# Reading a nanobody interface, swap by swap

The starting design is a 125-residue nanobody resting against a largely helical surface of an Immunity protein 30 domain-containing protein from Capnocytophaga. Nothing here is measured: structures and binding outcomes are all computed predictions.

Target sequence: MIEKDYLKRQIDLFFEELTALLSKKPAKEEQLKYLDYLAEKYTPHTLTYFINTPTETILLAYKNSEDTLEIISELLFFFDDKTTLQKTADIIKYLNRSSKEYSFRRNTHLQELIHKLQ

Starting design: EVQLVESGGGLVQPGGSLTLSCAASGFTVSSNAMAWYRQAPGKKRELVAGIFLNGSLYYMDSVKGRFTISRDNAKNSVYLQMNSLRAEDTAVYYCATLIKLGLVVSGSNSGLMLWGQGTLVTVSS

Computed backbone of the complex, before any changes:
Amino acid sequence: MIEKDYLKRQIDLFFEELTALLSKKPAKEEQLKYLDYLAEKYTPHTLTYFINTPTETILLAYKNSEDTLEIISELLFFFDDKTTLQKTADIIKYLNRSSKEYSFRRNTHLQELIHKLQ
Amino acid sequence: EVQLVESGGGLVQPGGSLTLSCAASGFTVSSNAMAWYRQAPGKKRELVAGIFLNGSLYYMDSVKGRFTISRDNAKNSVYLQMNSLRAEDTAVYYCATLIKLGLVVSGSNSGLMLWGQGTLVTVSS
């Protein structure tokens, strides 16, 4: 008998909600509201906080919480300004160096960010 | 209607070889990073190999030198050549990609994982 395990990590729940957002294809304003909701639900701070906080400060604060850094990088990935693009790329580079597991998603995103930053 | 369809799985003896195929429709393999995952009974799905737009490749440590990922843009297909198969390679193998949904705040390319139905590889004496 296979028993279903419902003890989900916070990062798994985050990706379920992000998947719902991406599947619904909402208008830009609704996207921004939902991203703010996710930041406040899954991190200690608002989305605006992460956009305006230096990357080094974010990395130091969450060096022992890779799941939180992953969540931050996913939220910031929605923004195209050069400063935020560079911040997101730096967080993903840190995760690629520090994480035990290789991520197809993170590497795919990093290649897109590098292209946009050229 | 985007879709991935795997084929080529089967029963093989240790040391044998198999070629898995993944046919894509509704999008082009040349424009997407493509991956093979596998899932053994009672284990989490794990990334086996990836092929990226810049031509770089990824292989999990236990398959390096034995498995080769490739793509054929003319056939819109991705392949996994598996050599020197071991019992621990027994799993359902899935083709996967990130499908961009065109949903953007200022140009984001975030997407969803698209999975095939899987193809079973059994390595047994």

Numbering runs sequentially along each chain, without an antibody scheme. The binder's Ala33, Ala35, Leu47, Phe52 and Met113 surround target Phe104, while its Tyr58 lies against target Tyr102. Its long third binding loop, CDR3, reaches across to target Leu22, Phe77 and Phe78. Each trial is compared with the working design, the best variant so far.

## CDR3 and the flank of CDR2

Is the p.Ser108Tyr variant expected to keep, gain or lose binding? It is likely to keep it. Binder Ser108 touches target Phe78, and tyrosine reaches Phe77 too, but the wider contact brings no clear advantage. Serine stays.

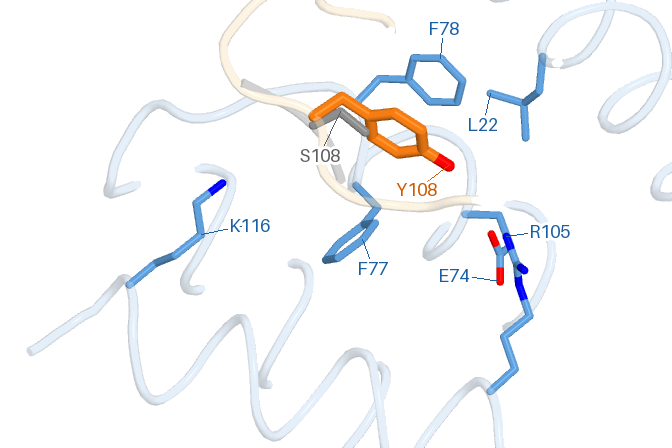
The p.Ser108Tyr swap, with the old side chain gray, the new one orange, and target residues including Phe77 and Phe78 blue. The close-ups each come from a single predicted structure, whose polar contacts are dashed; the text follows the consensus of the predictions, so the two can differ.

What does p.Tyr58Glu + p.Asn109Glu do to affinity? Predicted affinity falls sharply, and the pair is dropped. Binder Tyr58 rests on target Tyr102, whereas binder Asn109 only grazes target Phe77, Glu112 and Lys116. The variant cannot be placed reliably. Lost aromatic packing or added negative charge could be responsible, but neither swap is tested alone.

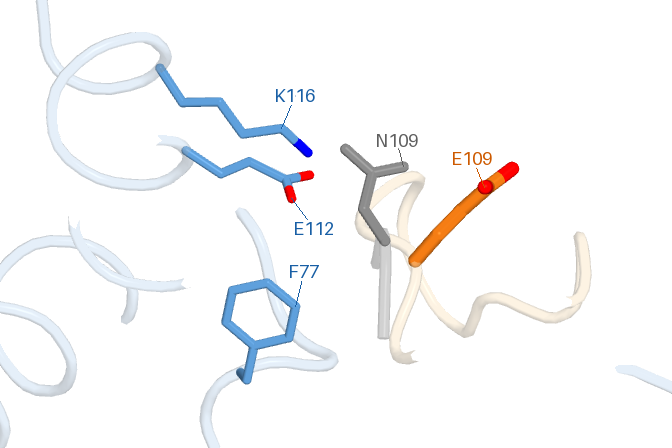
The p.Asn109Glu swap with target Phe77, Glu112 and Lys116.

How would binding shift with p.Val104Ile? It is predicted to stay about level. Valine at this CDR3 position skims target Gln31; the isoleucine variant forms a backbone hydrogen bond to it, without evident benefit. Valine remains.

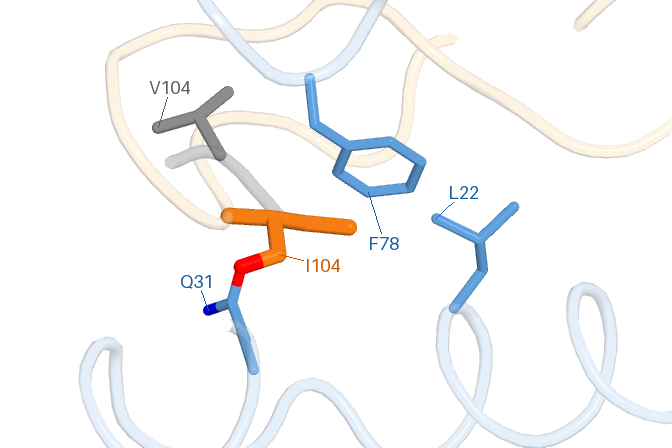
The p.Val104Ile swap with target Leu22, Gln31 and Phe78.

Is p.Asn54Asp an upgrade for binding? Yes, a predicted upgrade, and it enters the working design. In CDR2, asparagine hardly reaches target Gln111, while aspartate lies against it with both backbone and side-chain hydrogen bonds. A carboxylate is a strong acceptor, which plausibly suits glutamine's amide.

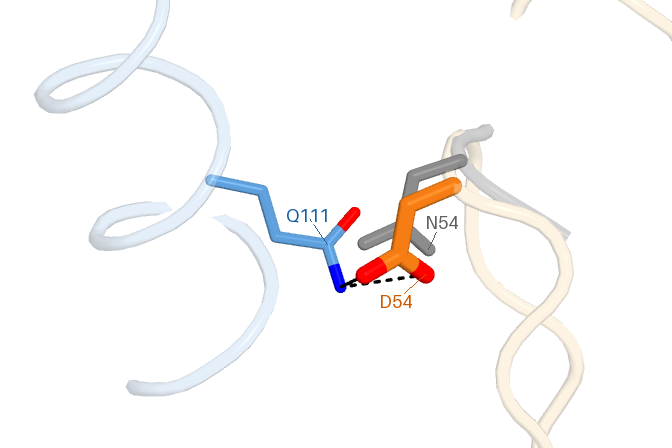
The p.Asn54Asp swap beside target Gln111.

Is p.Ser56Thr an improvement or a regression? Neither; modelled binding is on par. Binder Ser56 only brushes target Gln111, and threonine finds no lasting partner, so its extra methyl group seems to have little to do. Serine is retained.

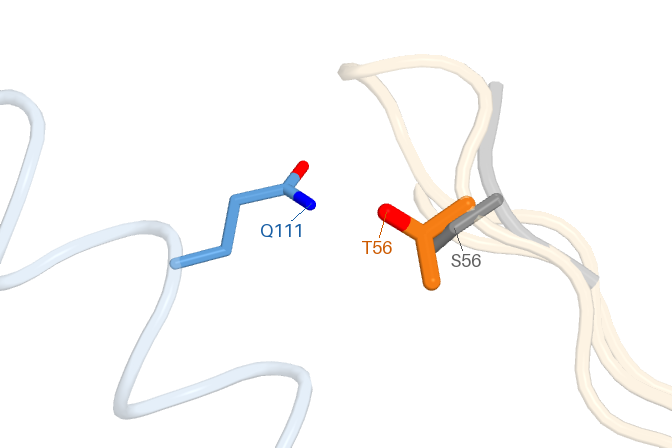
The p.Ser56Thr swap with target Gln111.

## The Phe104 pocket and the middle of CDR3

Should we expect p.Ala35Trp to keep, gain or lose binding? A large loss is expected, so alanine stays. This small CDR1 residue sits directly against target Phe104, and with tryptophan no dependable binding arrangement emerges. The bulky indole probably takes space that the target's ring needs.

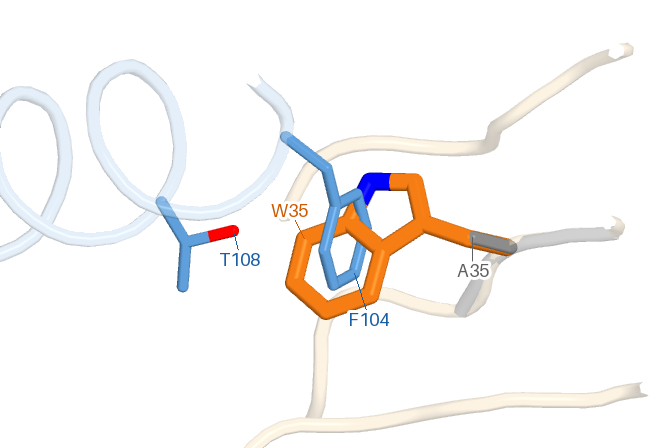
The p.Ala35Trp variant laid onto the earlier design's pose, with target Phe104 and Thr108.

How does p.Val105Glu affect affinity? Computed affinity increases, and the swap is carried forward. Binder Val105 touches target Gln31 and Leu32, with a backbone hydrogen bond to Gln31. Glutamate instead lies against target Lys28, where its negative charge may be welcome. Elsewhere, binder Lys44 gains a salt bridge to target Glu101, and binder Ser110 trades target Phe77 for Leu22, so the benefit may be distributed.

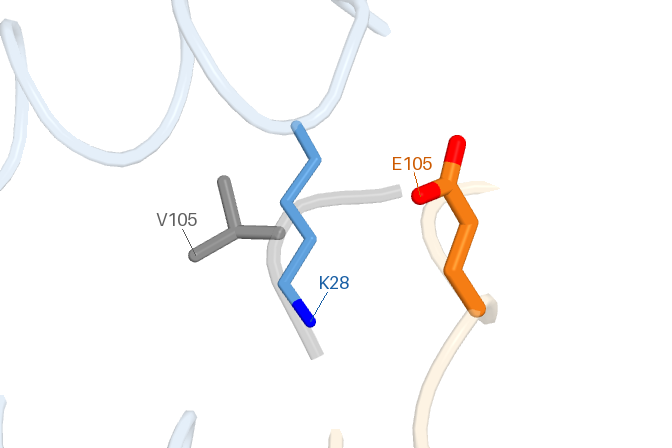
The p.Val105Glu swap near target Lys28, with the old binder laid onto the new pose.

What would happen to binding with p.Ala33Ile? It is predicted to weaken greatly, and the swap is rejected. Binder Ala33, also in CDR1, nestles against target Phe104 and Thr108. The isoleucine variant has no convincing placement, suggesting that a branched side chain crowds this spot.

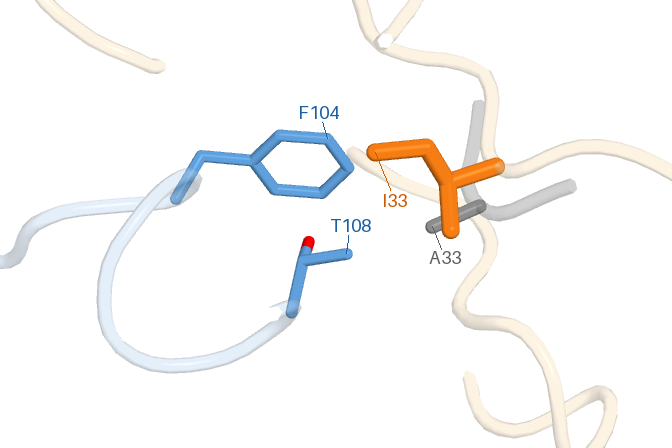
The p.Ala33Ile swap with target Phe104 and Thr108.

Is p.Ala33Tyr an upgrade over the working design? No, it is a steep predicted downgrade and is discarded. Alanine's fit against target Phe104 and Thr108 again gives way to an uncertain complex. Aromatic rings can pack well together, but apparently there is no room for another here.

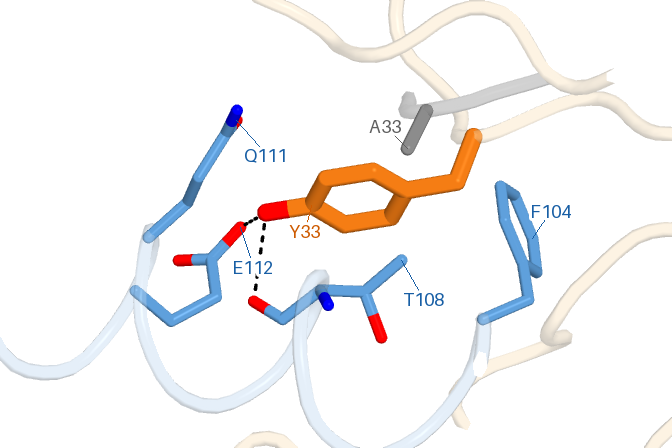
The p.Ala33Tyr swap with target Phe104, Thr108, Gln111 and Glu112.

Does p.Leu101Tyr improve binding or set it back? Neither, by prediction, so leucine stays. Binder Leu101 meets target Leu22 and Lys25, while tyrosine keeps only Lys25. Binder Glu105 also leaves target Lys28. The contacts do not explain why these losses are tolerated.

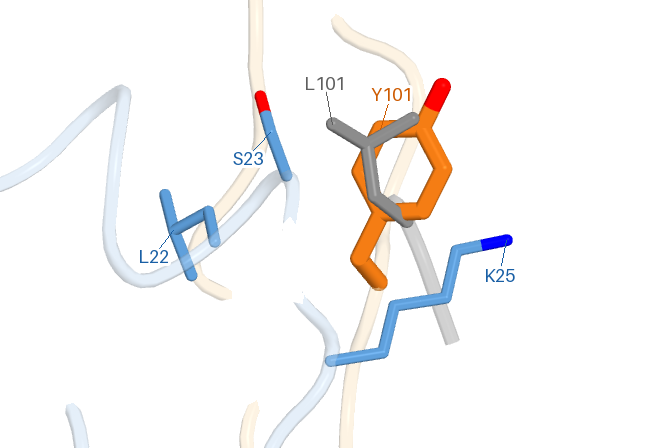
The p.Leu101Tyr swap with target Leu22, Ser23 and Lys25.

Will p.Ala33Ser keep, gain or lose binding? It is expected to keep it. Serine preserves alanine's contacts with target Phe104 and Thr108, although binder Lys44 loses its salt bridge. Alongside isoleucine and tyrosine, this suggests that size matters more than polarity here. The working design keeps alanine.

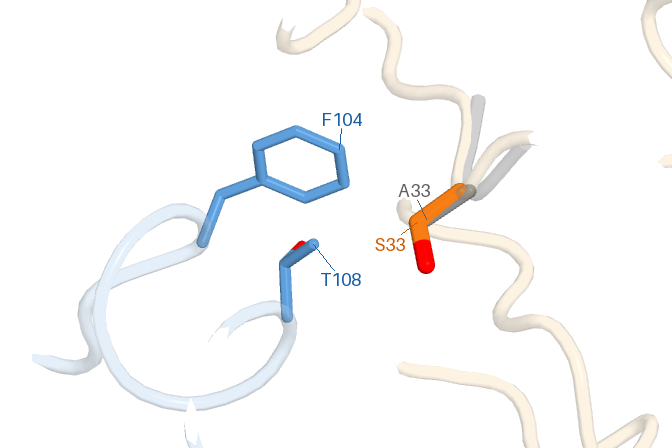
The p.Ala33Ser swap with target Phe104 and Thr108.

## CDR2 and CDR3 against the helices

What is the effect of p.Phe52Val on affinity? Predicted affinity decreases, and valine is passed over. Binder Phe52 spans target Tyr102, Phe104, Asn107 and Gln111; valine reaches only Gln111. Also lost are contacts from binder Lys44, Ser56 and Leu103 to target Glu101, Gln111 and Phe78, respectively. Removing the ring without compensating interactions appears costly.

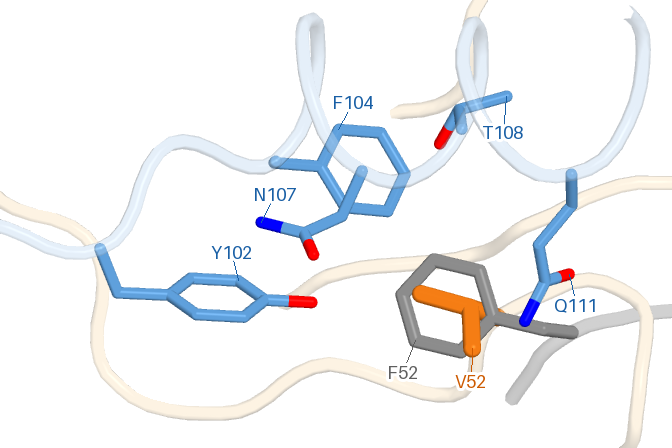
The p.Phe52Val swap with target Tyr102, Phe104, Asn107 and Gln111.

How would binding shift with p.Phe52Ser + p.Leu101Arg? It is predicted to strengthen, and both swaps join the working design. Serine exchanges the ring's broad packing for a hydrogen bond to target Asn107. Arginine gives up leucine's contact with target Lys25, keeps Leu22, and adds Phe77, Phe78 and a salt bridge to Glu74. Its long stem and charged tip seem suited to a hydrophobic patch beside an acid.

The binder also repositions: its Leu53 gains target Thr108 and Gln111, and its Leu98 gains target Phe104, while its Lys44, Ser56 and Lys100 lose polar contacts. Neither swap can be credited alone.

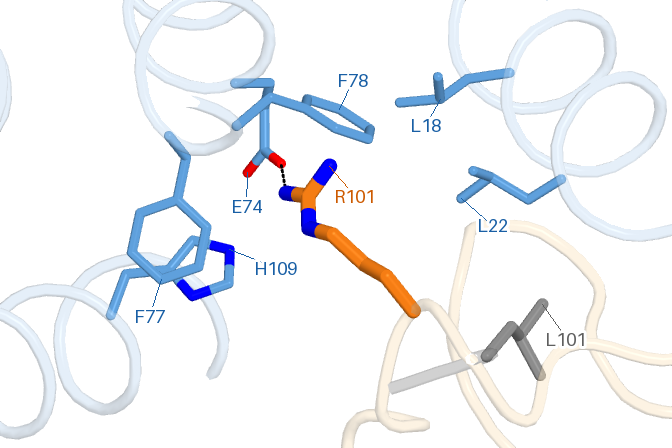
The p.Leu101Arg swap with target Leu22, Glu74, Phe77 and Phe78, the old binder laid onto the new pose.

Is p.Leu98Val + p.Gly111Tyr an upgrade? No, it is a modelled downgrade and is left behind. Binder Leu98 touches target Phe104, Arg105 and Thr108, but valine misses Arg105. Binder Gly111 makes a backbone hydrogen bond to that same arginine, whereas tyrosine merely skims target Leu22.

As the binder moves, its Leu103 gains packing, but its Arg101, Gly102 and Val104 lose contacts. Releasing target Arg105 may contribute, though the swaps' effects cannot be separated.

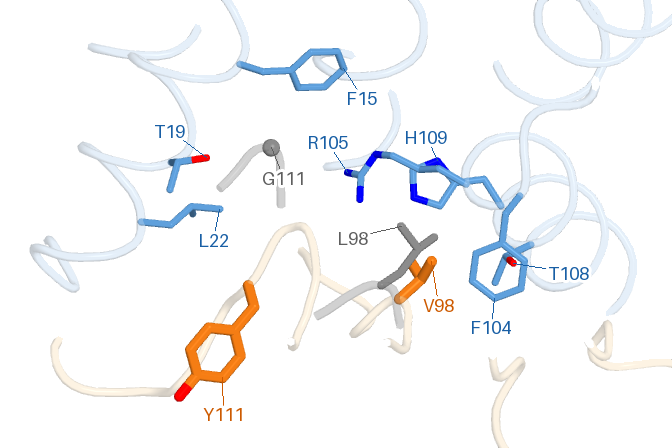
The p.Leu98Val + p.Gly111Tyr swaps with target Leu22, Phe104, Arg105 and Thr108.

Is p.Glu105Val an improvement or a regression? It is a large predicted regression, so glutamate stays. Binder Glu105 now forms a salt bridge with target Lys25, while valine holds no stable contact. The binder shifts, its Arg101 losing target Glu74 and its Val104 leaving target Thr19 and Leu22. Glutamate outranks valine in both backgrounds, perhaps because it steadies CDR3 near the target's lysines.

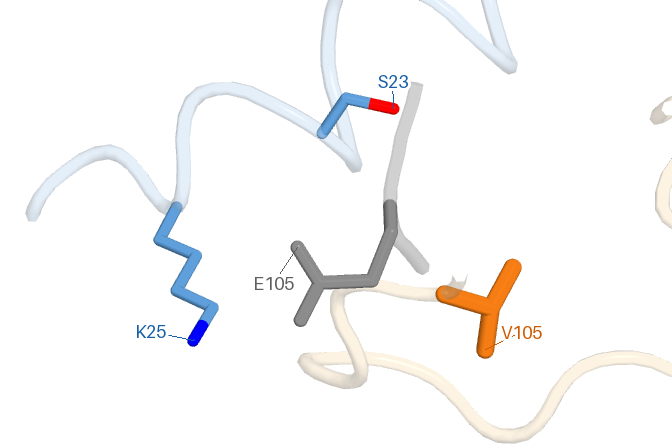
The p.Glu105Val swap with target Ser23 and Lys25.

## The whole interface

The best design carries p.Phe52Ser + p.Asn54Asp + p.Leu101Arg + p.Val105Glu. It ranks far above the start, with a confidently predicted interface.

Its sequence: EVQLVESGGGLVQPGGSLTLSCAASGFTVSSNAMAWYRQAPGKKRELVAGISLDGSLYYMDSVKGRFTISRDNAKNSVYLQMNSLRAEDTAVYYCATLIKRGLVESGSNSGLMLWGQGTLVTVSS

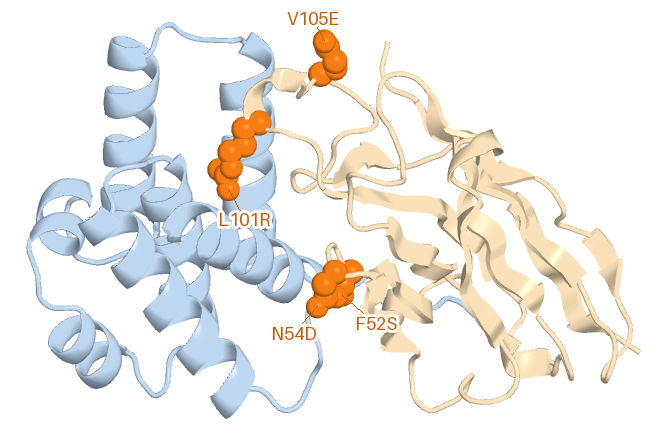
The whole complex, with the target pale blue, the binder pale orange and side chains that differ from the start as orange spheres.

Around target Tyr102 and Phe104, the predictions favor small residues at binder positions 33 and 35. Binder Leu47, Tyr58, Leu98 and Met113 supply the surrounding packing, though none is tested alone. Nearby, they favor binder Asp54 as a hydrogen-bond partner for target Gln111.

Along CDR3, they favor complementary charges: binder Glu105 facing target Lys25, and binder Arg101 reaching over a hydrophobic patch to target Glu74. That arginine is supported only together with binder Ser52, which bonds to target Asn107.

The predictions argue against bulk at binder positions 33 and 35, valine at 52 or 105, paired glutamates at 58 and 109, and changing Leu98 and Gly111 together in a way that lets go of target Arg105.